# Nanobody design against a Streptosporangiaceae anti-sigma factor antagonist

Target, the anti-sigma factor antagonist: MVPPDDTAFEVVLGEPGECTVVHIHGAFDWVTSPPLKANVERLWDSLRGGCLVLDLGPMSFCDSTGVGTLIELLNGCRERGVRLVLAAPPAYLRGMLTTTGLIELFEVTETVEQALQGSAGGEAGAGHPSPSR

Starting nanobody, numbered sequentially along the chain: QVQLVETGGGLVQAGGSLRLSCAASGNLSNINLMGWFRQAPGKQRELVAAIFRGGSTKYADSVKGRFTISRDNTKGSVYLQMNSLKPEDTAVYYCAALDLSGGGGLNQYWGRGTQVTVSS

All structures and binding effects here are model predictions, and experiments could show something different.

Mutant 1. For N to H at position 32, R to K at 53 and L to M at 100, predicted binding is steady relative to the starting design, which remains the reference. In CDR1, H32 trades a hydrogen bond to target N75 for packing on E72. K53 in CDR2 only grazes N75, as the arginine does. In CDR3, M100 keeps target G68 and E72 but loses I71, while binder L106 gains G68. These changes may offset one another.

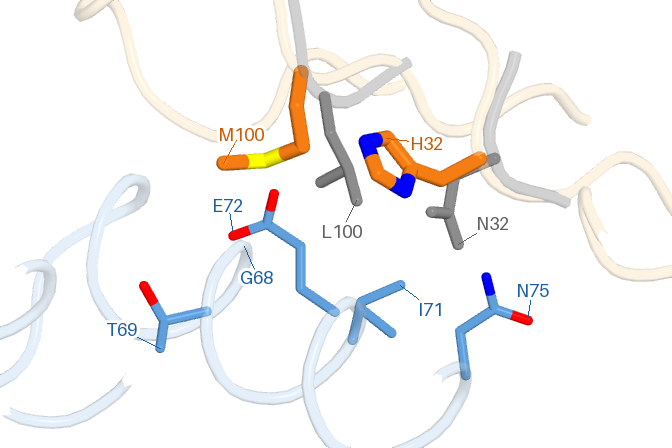
L100M and N32H near target G68, I71, E72 and N75, with old side chains gray, new ones orange and target residues blue. In every panel, a dashed line is a polar contact in that particular model; the description keeps to bonds found in a majority of the models.

Mutant 2. The variant with F to W at position 52 is predicted to bind far more weakly than the reference. F52 in CDR2 packs against the target's helical residues L74, N75 and R78, whereas the mutant has no reliable pose. Tryptophan is also aromatic, so its larger ring may simply not fit.

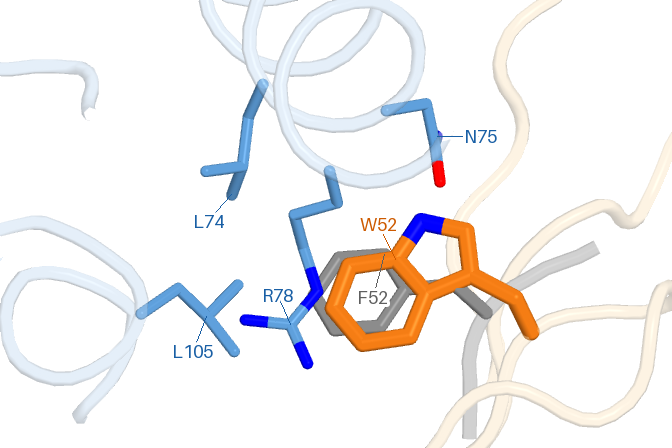
F52W laid onto the reference pose, beside target L74, N75, R78 and L105.

Mutant 3. With F to H at position 52 and G to E at 54, the binder appears in the model to bind much less tightly. No dependable complex emerges. Histidine puts a polar ring against target L74, and glutamate adds charge where glycine only brushes the acidic E79. Either could contribute.

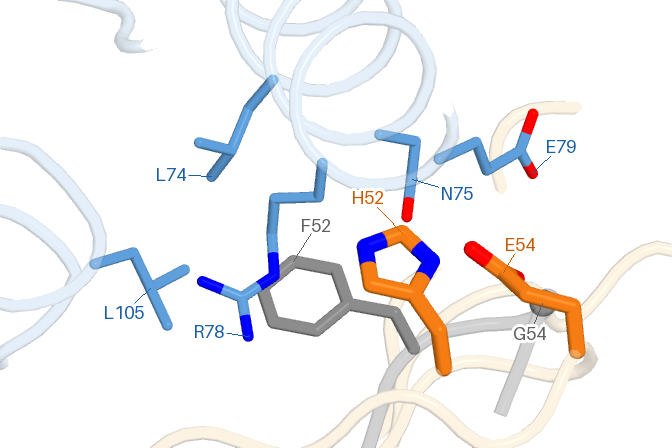
F52H and G54E laid onto the reference pose, near target L74, N75, R78 and E79.

Mutant 4. For G to D at position 54, predicted binding is higher, and this mutant becomes the reference. D54 packs on target E79, which glycine hardly reaches. Elsewhere, binder L106 gains target I71 and binder F52 loses N75. Two neighboring acids would normally repel, so the contacts do not fully explain the gain, though added packing may help.

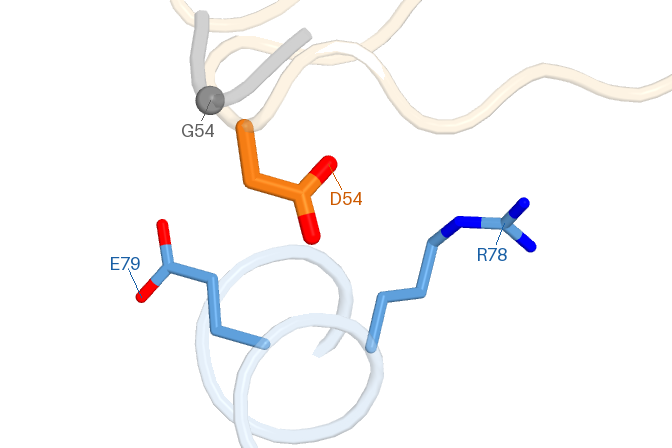
G54D beside target R78 and E79.

Mutant 5. The variant with K to M at position 58 and G to V at 105 has far weaker predicted binding than the reference. Its placement on the target is uncertain. In the reference, K58 of CDR2 packs on target L105, and the binder's G105 in CDR3 skims S64 and T65. Losing the charge or crowding the loop could be responsible.

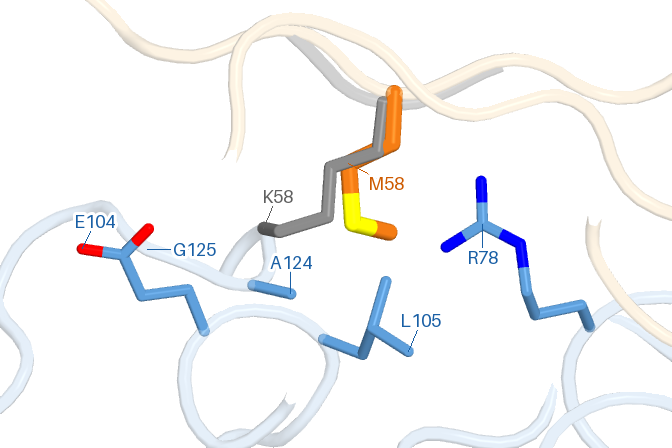
K58M laid onto the reference pose, near target R78, E104 and L105.

Mutant 6. With G to F at position 105 alone, the modelled binder appears to bind much less tightly. It has no credible pose. The glycine adjoins binder L106, whose backbone hydrogen-bonds to that of target S64. A bulky side chain may disturb this arrangement, which would also fit the valine in mutant 5.

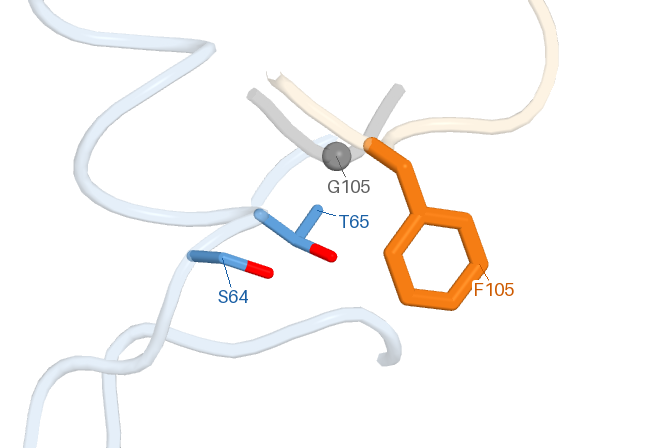
G105F laid onto the reference pose, beside target S64 and T65.

Mutant 7. For F to R at position 52 and L to I at 106, predicted binding is far lower. The model cannot place this mutant with confidence. Arginine brings a positive charge toward target R78 in place of a packing ring. Isoleucine branches close to the backbone and might upset L106's hydrogen bond to S64 or its packing on G68 and I71.

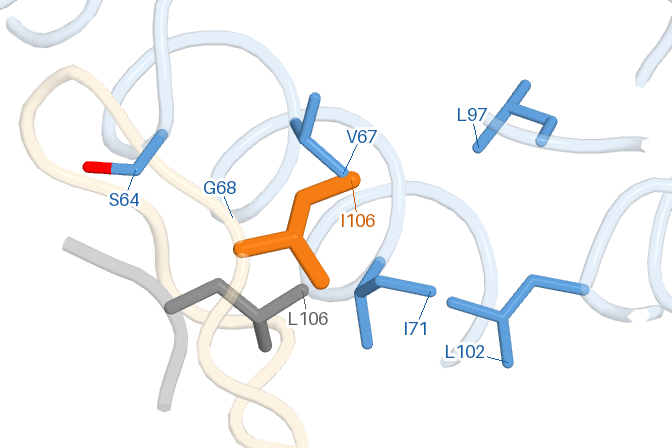
L106I laid onto the reference pose, near target S64, V67, G68 and I71.

Mutant 8. The variant with L to F at position 98 is predicted to bind on par with the reference, which stays unchanged. This CDR3 residue keeps target L102 but loses I71. Binder L33 also loses target L105, and framework F37 loses target L102. The hydrophobic patch seems to accept a ring, perhaps at the expense of neighboring contacts.

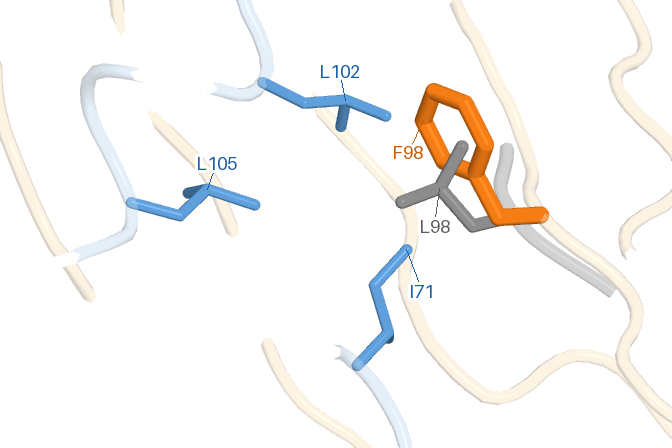
L98F among target I71, L102 and L105.

Mutant 9. With N to Q at position 32, G to S at 102 and Q to M at 108, the binder is predicted to bind more tightly, and all three replacements enter the reference. Q32 preserves the reference's packing on target I71 and hydrogen bonding to N75. Binder S102, like the glycine, makes no lasting contact. M108 in CDR3 packs on target T100 and L102, which glutamine scarcely touches, while binder F37 loses L102. The new nonpolar packing is a plausible cause, but no replacement is tested alone.

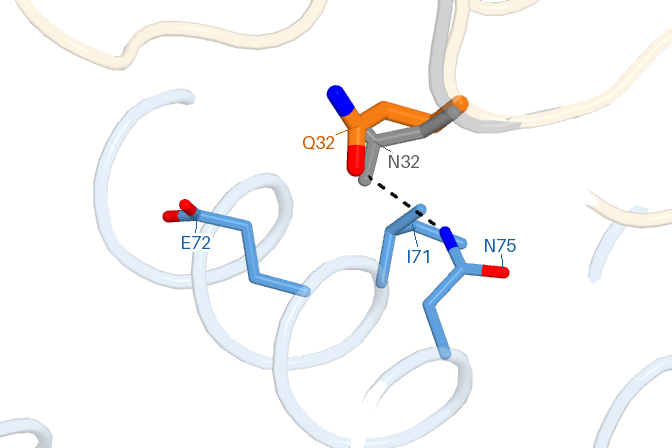
N32Q beside target I71, E72 and N75.

Mutant 10. For D to T at position 54, S to Y at 56 and G to V at 103, predicted binding is much lower. No trustworthy pose is found. The replacements remove the aspartate packed on target E79 and the serine hydrogen-bonded to R78, and add bulk where CDR3 grazes T65. Their effects cannot be separated.

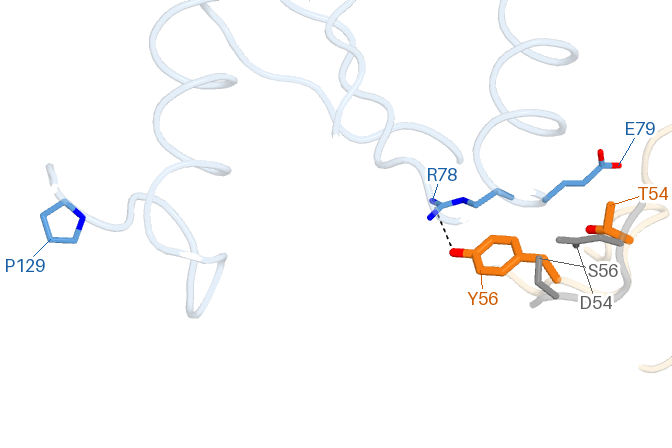
S56Y and D54T near target R78 and E79.

Mutant 11. The variant with G to E at position 103 is on par with the reference in predicted binding and is not carried forward. Like glycine, glutamate makes only marginal contact with target T65, so this position apparently has room for a side chain without profiting from this one.

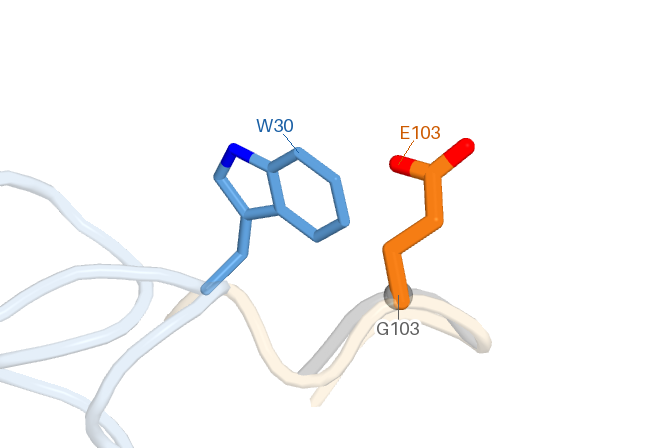
G103E with target W30.

Mutant 12. With F to D at position 52 and T to Y at 57, the binder appears in the model to bind far less tightly. Its pose is unresolved. Aspartate could in principle pair with target R78, but offers little to L74. T57 hydrogen-bonds to R78 through the backbone, which a large tyrosine might shift.

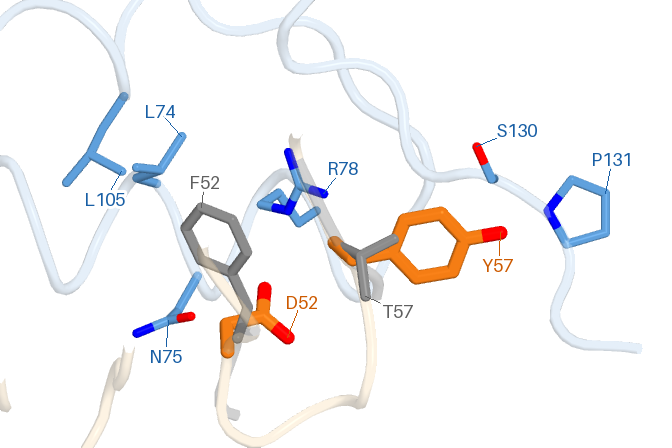
F52D and T57Y laid onto the reference pose, near target L74, N75 and R78.

Mutant 13. For F to L at position 52, R to S at 53 and L to F at 100, predicted binding is far lower. There is no convincing pose. Leucine stays hydrophobic but lacks the flat ring. Serine cannot reproduce R53, which in this reference packs on target N75 and forms a salt bridge with E79. F100 may also crowd target G68 and E72.

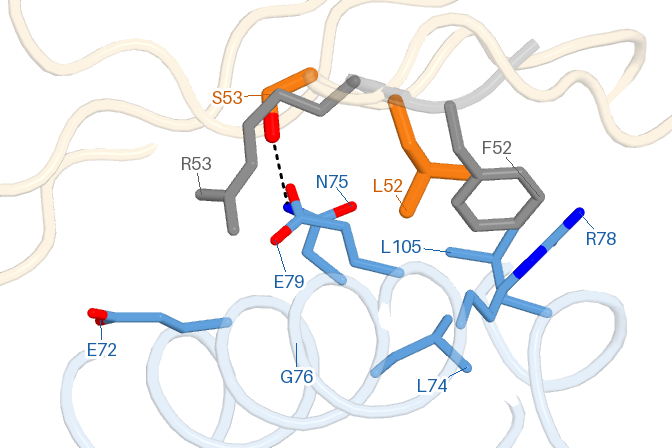
F52L and R53S near target L74, N75, R78 and E79.

Mutant 14. The variant with F to Q at position 52 and L to M at 98 is predicted to bind much more weakly than the reference. It finds no reliable placement. Methionine keeps a nonpolar chain for target I71 and L102, so the loss of F52's ring against L74 and R78 is the likelier cause, though it is not isolated.

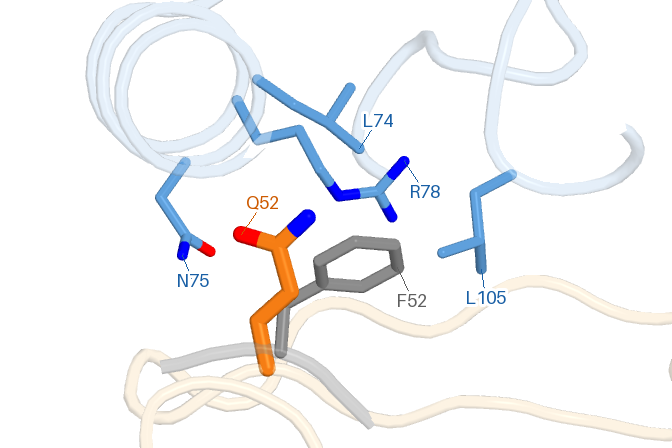
F52Q laid onto the reference pose, beside target L74, N75, R78 and L105.

Mutant 15. With Q to L at position 32 and L to F at 98, the binder is predicted to bind more tightly and becomes the reference. L32 gives up a hydrogen bond to target N75 but keeps the backbone one, and packs on E72 as well as I71. F98 retains target L102 and loses I71, while binder M108 loses L102. F98 alone changes little in mutant 8, which points to L32, although the background differs.

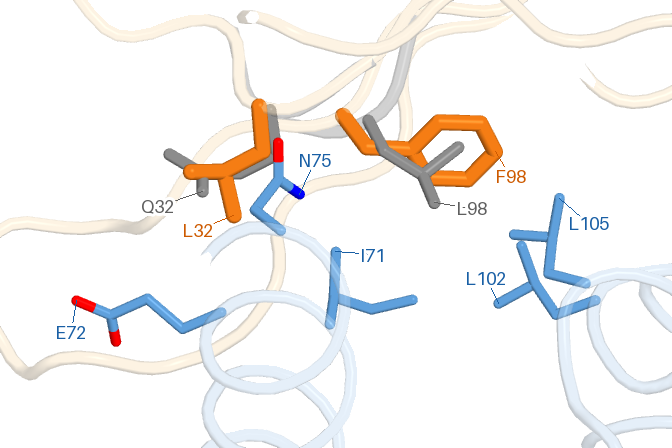
Q32L and L98F near target I71, E72, N75, L102 and L105.

Mutant 15 is the best design overall, with far stronger predicted binding than the start and a confidently modelled interface. It carries L32, D54, F98, S102 and M108.

Final sequence: QVQLVETGGGLVQAGGSLRLSCAASGNLSNILLMGWFRQAPGKQRELVAAIFRDGSTKYADSVKGRFTISRDNTKGSVYLQMNSLKPEDTAVYYCAAFDLSSGGGLNMYWGRGTQVTVSS

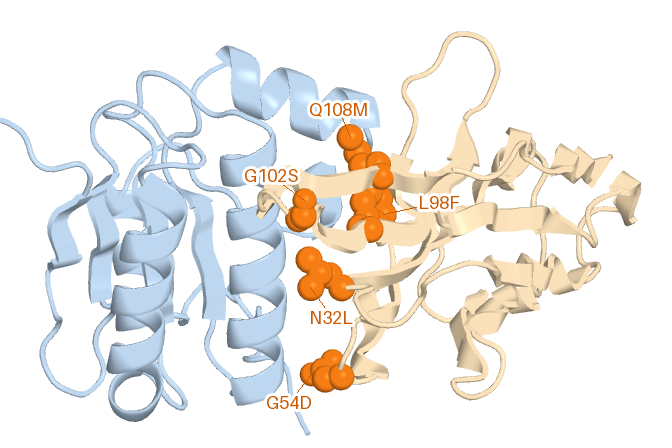
The final complex, with the target pale blue, the binder pale orange and side chains that differ from the start as orange spheres.

The predictions favor a binder that covers the target's helical face with nonpolar side chains. Binder F52 sits on L74 and R78, L32 on I71 and E72, and L100 and L106 around G68. Binder L33, L47 and K58 meet target L105, while F37, F98 and M108 cover G101, L102 and T100 respectively. Position 98 accepts leucine or phenylalanine.

Polar contacts complete the site. The modelled interface uses R53 for a salt bridge to target E79, S56 and the backbone of T57 for hydrogen bonds to R78, and backbone hydrogen bonds from position 32 to N75 and from 106 to S64. Aspartate is favored over glycine at binder position 54.

The predictions argue most against replacing binder F52 or adding bulk at binder G105. Every mutant that does either fares far worse, although only W52 and F105 are tested alone.